Nanobody mutations against a Mycoplasmatota acyl carrier protein

The target is an acyl carrier protein from Mycoplasmatota: MEILSVINNIAKKKKMAVTINDSNINKSYKELGIDSLDLFDIIVELESEFNIEFSDEKLMKIKTINDLILYIKELKK

The starting nanobody, numbered sequentially like the target, is: QVQLVESGGGLVQAGGSLRLSCAASGITSSIRVMGWYRQAPGKERELVAGILSGGLVKYYADSVKGRFTISRDNAKNTVYLQMNSLKPEDTAVYYCAARERGLARFSYWGQGTQVTVSS

Folding the sequences together gives this model.
């Protein structure tokens, strides 16, 4: 399953108002209306879905969904 | 298996402070997330604060941001919730919860500790 598709499925399950696409993938979490609790849930569900573990330090530097996708791709190599 | 034991609850006047502790025992290396939930009478349980196993990424509910601080002492396998500027609406049973690596839901829960904030 494509990484973006999985992110959007999680957002839908959490009843978030946002759908991520090419036009907004580089917007900040704030601009997308994703609060810190939503992001926390997304992060933990992604770790489960892809069987990966994010570094706390790297997570603190990631500001966009595109950055998160790239990090997931790096961990899956 | 993991066991969680909360402590530090009690009765305090509005504006006061309390520090909750959650001691984890058992196979604690499997834990990825620890958090504090609370449940007031007649209300649904709500997530108040969470912390990842790295100790740097923390989350707070808007209602407590700026007043509550979550922290983790990995050497003691203990998570703390420092609650400052307490309000009567903070009155609830506070539960420690833990989520294992690779799982999407909290699997371990403490028995709860009562926090009562009087006006």
């Amino acid at each position: 399953m494509e990484i973006l598709s999985v992110i959007n499925n999680i957002a839908k399950k959490k009843k978030m108002a946002v759908t991520i696409n090419d036009s907004n993938i580089n917007k900040s979490y704030k601009e997308l209306g994703i609060d810190s609790l939503d992001l926390f849930d997304i992060i933990v569900e992604l770790e489960s879905e892809f069987n990966i573990e994010f570094s706390d330090e790297k997570l603190m530097k990631i500001k966009t969904i595109n950055d998160l996708i790239l990090y997931i791709k790096e961990l899956k190599k | 298996q993991v066991q969680l034991v909360e402590s530090g609850g009690g009765l305090v006047q509005a504006g006061g402070s309390l520090r909750l502790s959650c001691a984890a025992s058992g196979i604690t290396s499997s834990i990825r997330v620890m958090g504090w939930y609370r449940q007031a009478p007649g209300k649904e349980r709500e997530l108040v604060a969470g912390i990842l196993s790295g100790g740097l990424v923390k989350y707070y509910a808007d209602s407590v941001k700026g007043r509550f601080t979550i922290s983790r002492d990995n050497a003691k396998n203990t998570v703390y919730l420092q609650m400052n500027s307490l309000k009567p609406e903070d009155t609830a049973v506070y539960y420690c919860a833990a989520r294992e690596r690779g799982l999407a839901r909290f699997s371990y829960w403490g028995q709860g500790t009562q926090v009562t904030v009087s006006s």

The structures and binding effects described here may be plausible, but all are predicted and none is measured.

The first mutant, V57A in CDR2, comes out far ahead of the starting design in the prediction. Alanine keeps valine's backbone hydrogen bond and packing with target Asp56 but gives up target Leu59. Elsewhere, binder Tyr59, Ala61 and Arg99 pick up target Leu39, Leu37 and Glu47 respectively, while binder Val33 and Leu52 lose some packing. The smaller side chain may let the nanobody settle differently. This mutant becomes the running best.

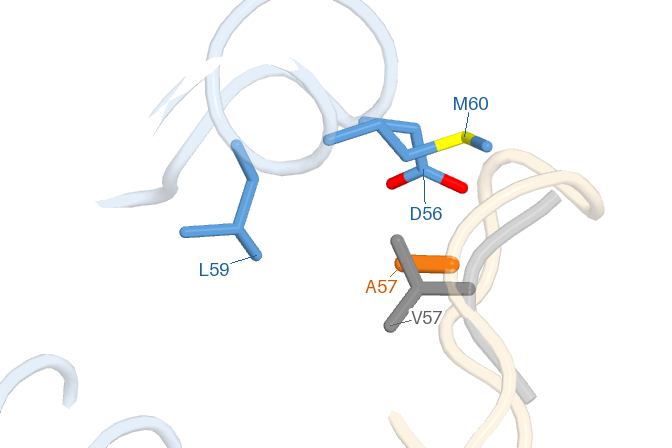
V57A, with the old side chain in gray, the new one in orange, and target Asp56, Leu59 and Met60 in blue. Only one of the repeated predictions is pictured each time, with dashes for its possible hydrogen bonds; the text follows the consensus of the predictions, so the two can differ.

G50Y, also in CDR2, is a large predicted loss. Tyrosine rests against target Phe40, which glycine only grazes, but binder Leu47, Tyr59 and Ala61 lose their contacts with target Phe40, Leu39 and Leu37 respectively. The ring probably crowds out its neighbors.

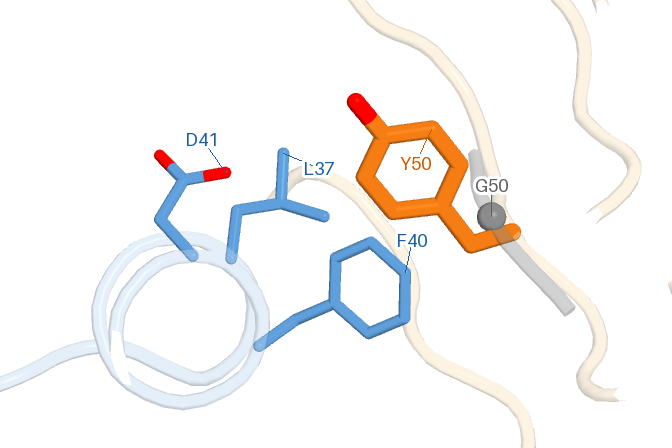
G50Y beside target Leu37, Phe40 and Asp41.

In CDR3, G102P is predicted to impair binding. The backbone hydrogen bond to target Ser48 survives, but the salt bridge from binder Arg99 to target Glu47 goes, perhaps because proline restricts the shape of the loop.

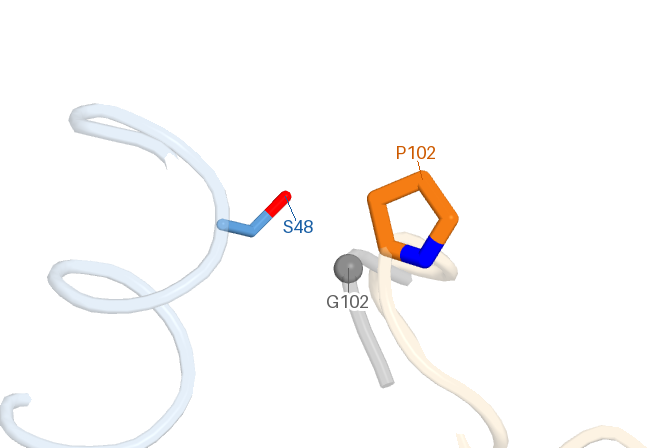
G102P with target Ser48.

L52H in CDR2 is predicted to be very harmful. Leucine lies lightly against target Phe40, Ile43, Asp56 and Leu59, whereas the histidine mutant cannot be placed reliably. A polar ring may suit this mostly hydrophobic patch poorly.

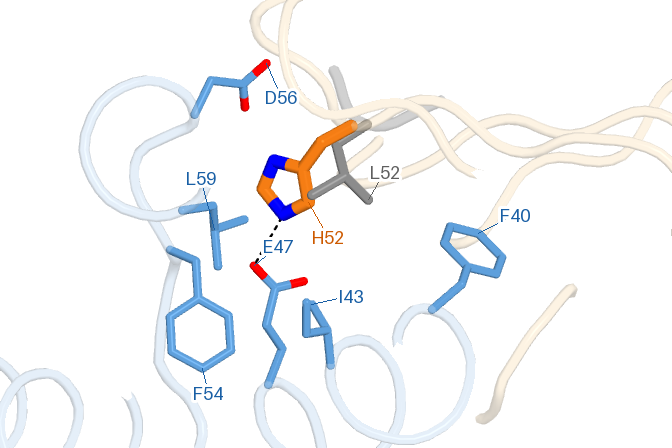
L52H near target Phe40, Ile43, Asp56 and Leu59.

The CDR3 mutant R99I, L103N and A104P brings a large predicted gain. Ile99 keeps arginine's packing against target Val44 without the salt bridge to Glu47. Asn103 brushes target Val44 where leucine brushes Ser48, and Pro104 sits against target Glu45 and Ser48, which alanine hardly reaches. A closer fit along this target helix may be responsible, though no single mutation can take the credit. All three join V57A in the running best.

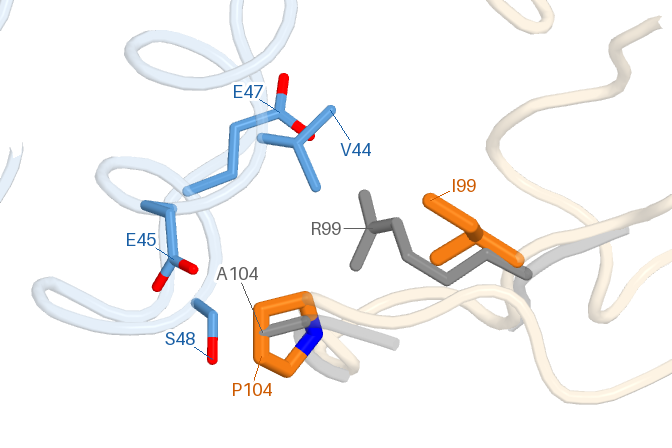
A104P and R99I along target Val44, Glu45, Glu47 and Ser48.

Combining S53G and Y59F in CDR2 with N103R in CDR3 puts the design far behind the new running best in the prediction. Binder positions 53 and 103 remain peripheral. Phe59 keeps tyrosine's contacts with target Ser36, Leu39 and Phe40 and adds Ile43, while binder Leu56 loses target Met60. The missing hydroxyl or a more flexible loop could matter, but the contacts do not explain so large a drop.

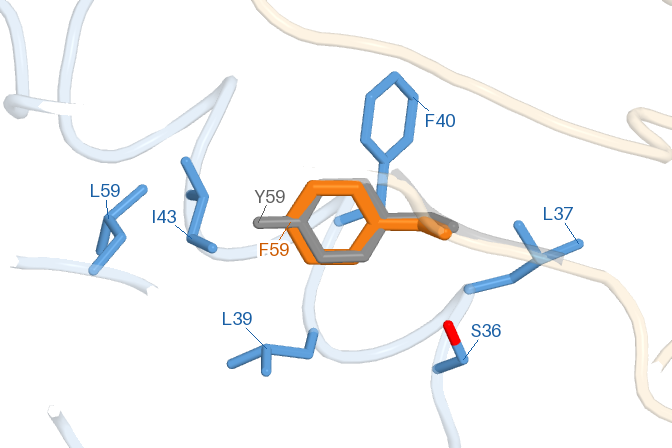
Y59F among target Ser36, Leu39, Phe40 and Ile43.

L56V and A57Y in CDR2, together with R105D in CDR3, are predicted to be deleterious. Val56 loses target Met60, while Tyr57 spreads across target Phe40, Ile43, Asp56, Leu59 and Met60. Binder Leu47 meanwhile lets go of target Leu37 and Phe40, and binder Tyr59 of target Leu39, so the bulky ring may shift the interface. Asp105 trades one like-charge neighbor, target Lys13, for another, target Glu45.

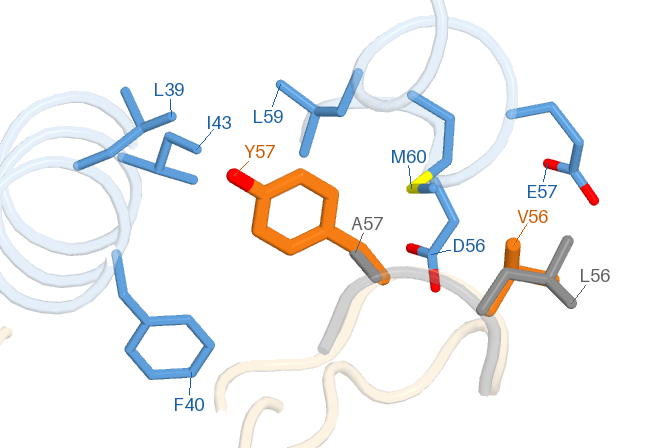
A57Y and L56V with target Phe40, Ile43, Asp56, Leu59 and Met60.

T28I in CDR1 with P104A and R105S in CDR3 is predicted to be neutral. Binder position 28 has no lasting contact either way. Ala104 keeps target Glu45 but loses Ser48, binder Ile99 loses target Val44, and Ser105 removes the positive charge near target Lys13. These effects may offset each other, and proline seems dispensable in this combination. The running best is unchanged.

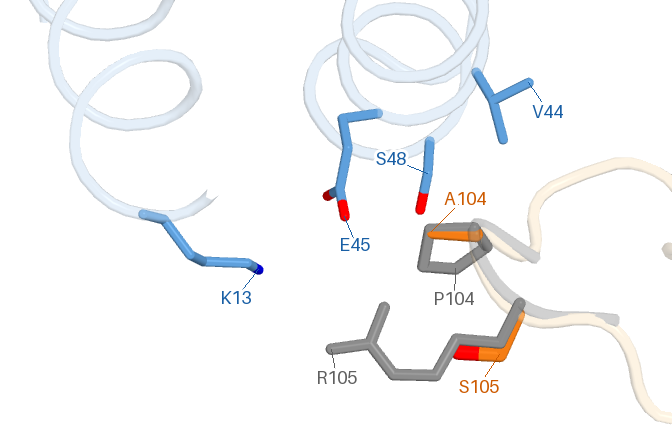
P104A and R105S near target Lys13, Val44, Glu45 and Ser48.

A large predicted loss follows from G54R and L56V in CDR2 plus F106L in CDR3. Arg54 gains a backbone hydrogen bond to target Asp56 and a salt bridge to Glu57, and Val56 exchanges target Met60 for Glu57. However, Leu106 lacks phenylalanine's contact with target Phe40, and binder Ile99 comes off target Val44. The new polar contacts may not repay the lost hydrophobic packing.

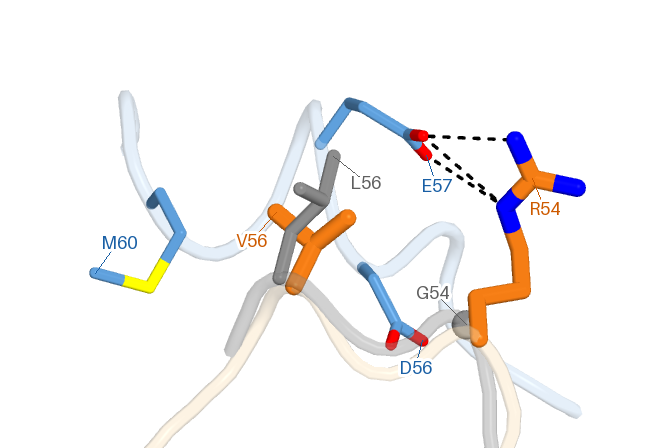
L56V and G54R beside target Asp56, Glu57 and Met60.

On its own, Y59S is predicted to impair binding severely. Serine still meets target Ser36 and Phe40 but touches Leu37 in place of Leu39, and both Leu47 and Phe106 of the binder lose target Phe40. Tyrosine appears to support the whole cluster around that target ring, and closer packing by binder Leu52 does not make up for it.

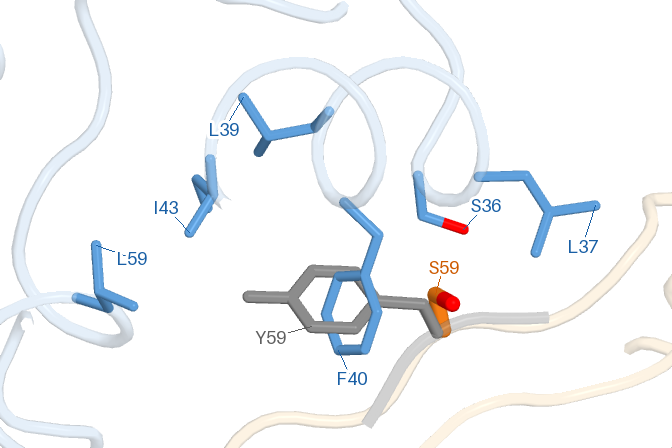
Y59S among target Ser36, Leu37, Leu39 and Phe40.

L56I comes out level in the prediction and is not carried forward. Isoleucine retains the backbone hydrogen bond and packing with target Asp56 and moves from target Met60 to Glu57. Binder Ala57 takes over the Met60 contact, which may explain the tolerance.

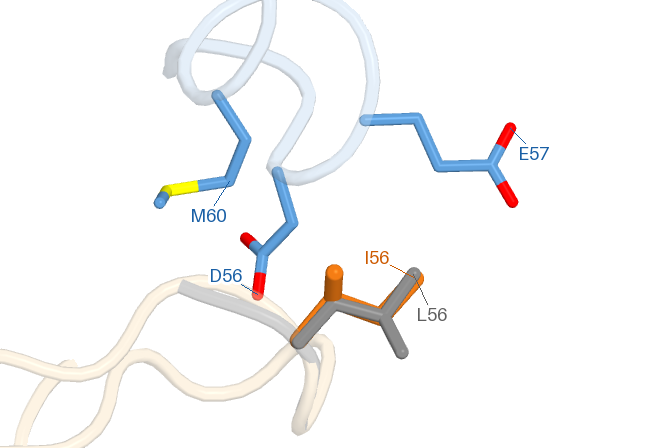
L56I with target Asp56, Glu57 and Met60.

S30I in CDR1 is predicted to be harmless, with no benefit either. Neither side chain engages the target steadily, and the running best keeps serine.

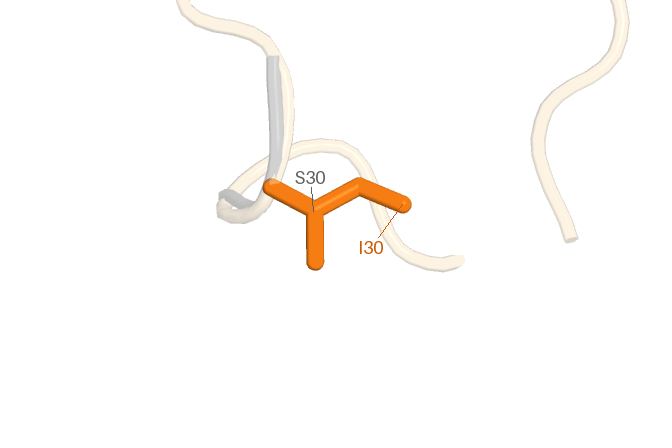
S30I, with no target residue near enough to be drawn.

R105H likewise makes no appreciable predicted difference and is left out. Histidine removes the like-charge pairing with target Lys13 and forms no stable contact of its own, which suggests that the repulsion costs little.

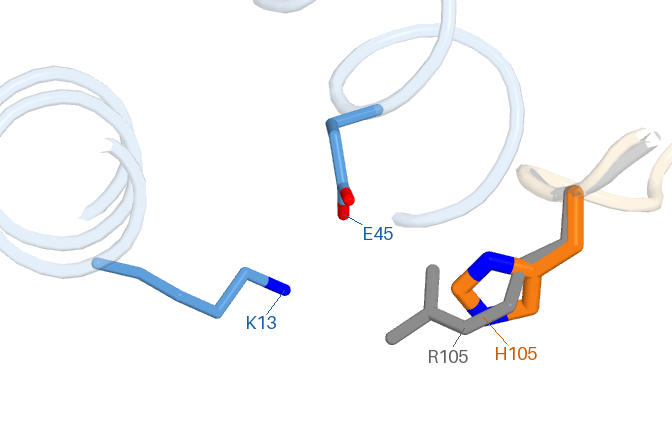
R105H near target Lys13 and Glu45.

R32F in CDR1 with S53H and G54H in CDR2 is predicted to be strongly deleterious. In the running best, Arg32 forms salt bridges with target Glu47 and Glu53 and a hydrogen bond to the backbone of target Phe54, while binder Ser53 and Gly54 only skim the surface. The mutant has no dependable binding position. Phenylalanine cannot supply arginine's polar interactions, a likely cause, although the histidines may contribute.

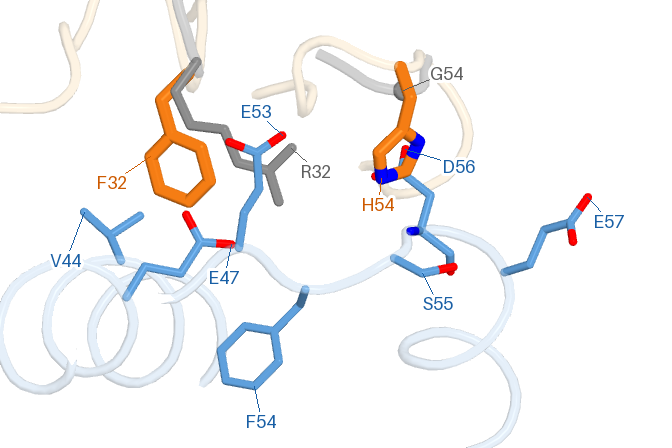
R32F and G54H, laid onto the earlier design's pose, near target Glu47, Glu53, Phe54 and Asp56.

With L52I, the design falls far behind in the prediction. Both side chains make only glancing contacts, with isoleucine approaching target Ile43 instead of Phe40. Binder Ala57 loses its packing against target Asp56, while binder Gly54 gains a backbone hydrogen bond to it. These small shifts leave the size of the loss unexplained. Taken with L52H, the result suggests that leucine's particular shape matters here.

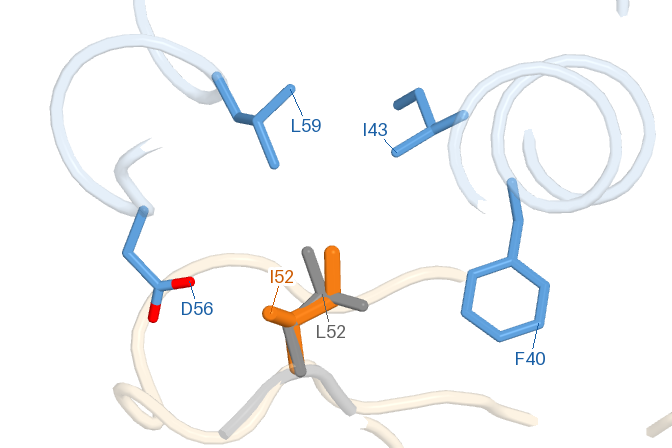
L52I beside target Phe40, Ile43, Asp56 and Leu59.

V33W in CDR1 is a large predicted loss. Valine contacts target Phe40, and tryptophan extends that to target Ile43 and Val44, with a hydrogen bond to Glu47. The added contacts do not account for the outcome; possibly the large ring fits only with strain.

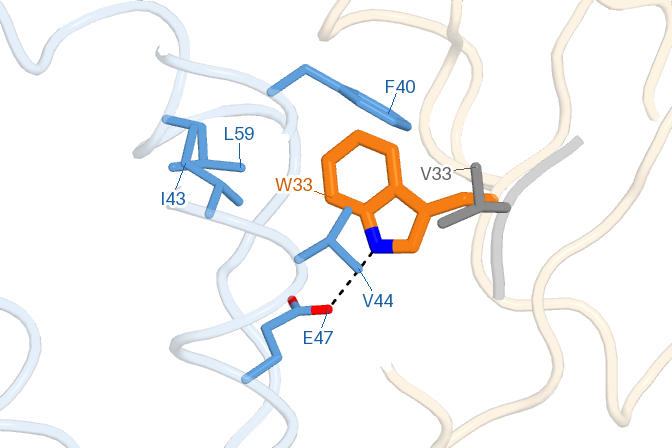
V33W against target Phe40, Ile43, Val44 and Glu47.

R32Y, Y59L and R105M, one in each CDR, are together predicted to be very harmful. No trustworthy arrangement of the complex emerges. The mutant gives up both the charge that pairs with target Glu47 and Glu53 and the aromatic ring against target Ser36, Leu39 and Phe40. Since binder position 105 tolerates other uncharged residues, the first two mutations are the likelier causes.

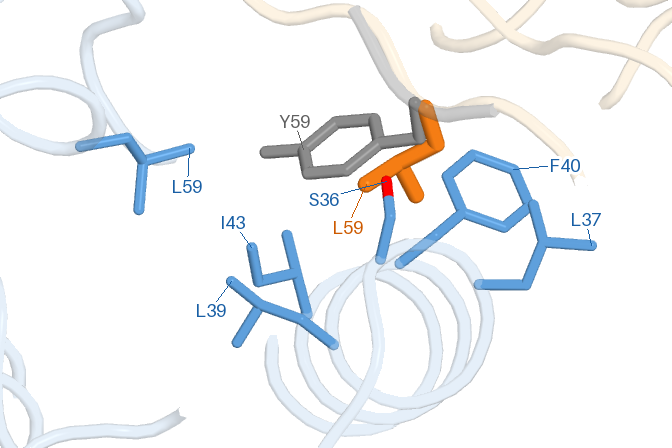
Y59L, laid onto the earlier design's pose, among target Ser36, Leu39 and Phe40.

The mutant carrying G54H, Y59V and N103L comes out far behind in the prediction. Its placement is also uncertain, so new contacts cannot be assigned. In the running best, Gly54 and Asn103 only graze target Asp56 and Val44 respectively, while Tyr59 is well packed. Losing that ring is a plausible cause, in line with Y59S, but the other mutations cannot be cleared.

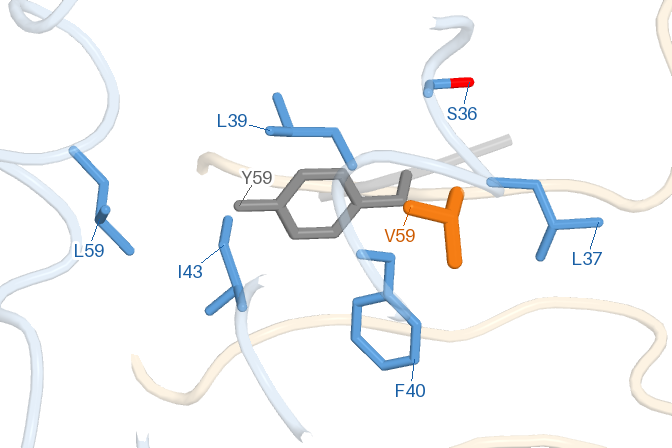
Y59V near target Ser36, Leu39 and Phe40.

R105Y is predicted to be neutral and is not kept. Like histidine, tyrosine removes the charge near target Lys13 without finding a steady partner, as expected for a position at the rim of the interface.

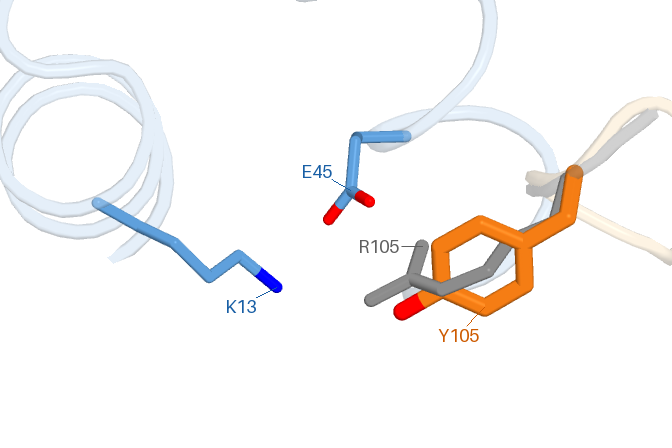
R105Y near target Lys13 and Glu45.

The best design overall, far ahead of the start in the prediction, carries V57A, R99I, L103N and A104P: QVQLVESGGGLVQAGGSLRLSCAASGITSSIRVMGWYRQAPGKERELVAGILSGGLAKYYADSVKGRFTISRDNAKNTVYLQMNSLKPEDTAVYYCAAIERGNPRFSYWGQGTQVTVSS

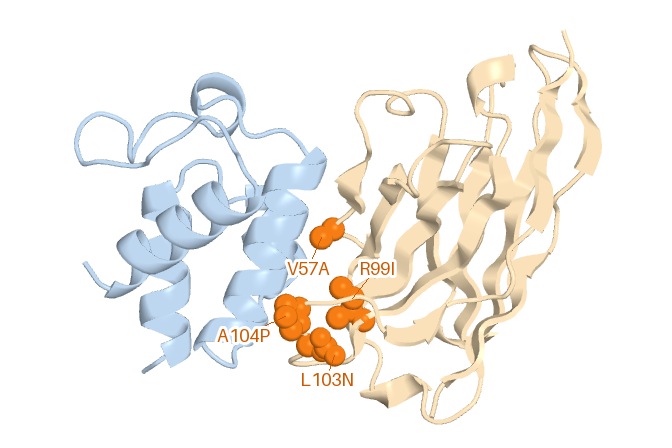
The whole final complex, with the target in pale blue, the binder in pale orange and the side chains that differ from the start as orange spheres.

The predictions favor a binder that covers the target's hydrophobic helical surface without overfilling it. In the confidently modelled final interface, binder Val33, Leu47, Tyr59 and Phe106 surround target Phe40, and the framework residues Leu47 and Ala61 cover target Leu37. Tyrosine is preferred at binder position 59: every mutant replacing it falls far behind, although only serine is tested alone. Beside this patch, target Glu47 and Glu53 appear to call for positive charge, with binder Arg32 bridging both and Arg101 also pairing with Glu53.

Target Asp56 is held by the backbone of binder residues 55 to 57, where the predictions favor a small alanine at 57 and accept leucine or isoleucine at 56. Along target Val44, Glu45 and Ser48, they favor binder Ile99, Asn103 and Pro104 as a set, with glycine retained at 102. Binder positions 28, 30 and 105 show room for variation but no predicted gain.

The changes to avoid in the binder are bulky aromatics at 33 and 50, and probably 57, replacement of Leu52 even by its isomer, and proline at 102. Replacing Arg32, Gly54 or Phe106 also looks risky, though that evidence comes only from combined mutations. Several mutants add contacts and still fall behind, so the predictions appear to reward preserving the fit around target Phe40 more than reaching additional residues.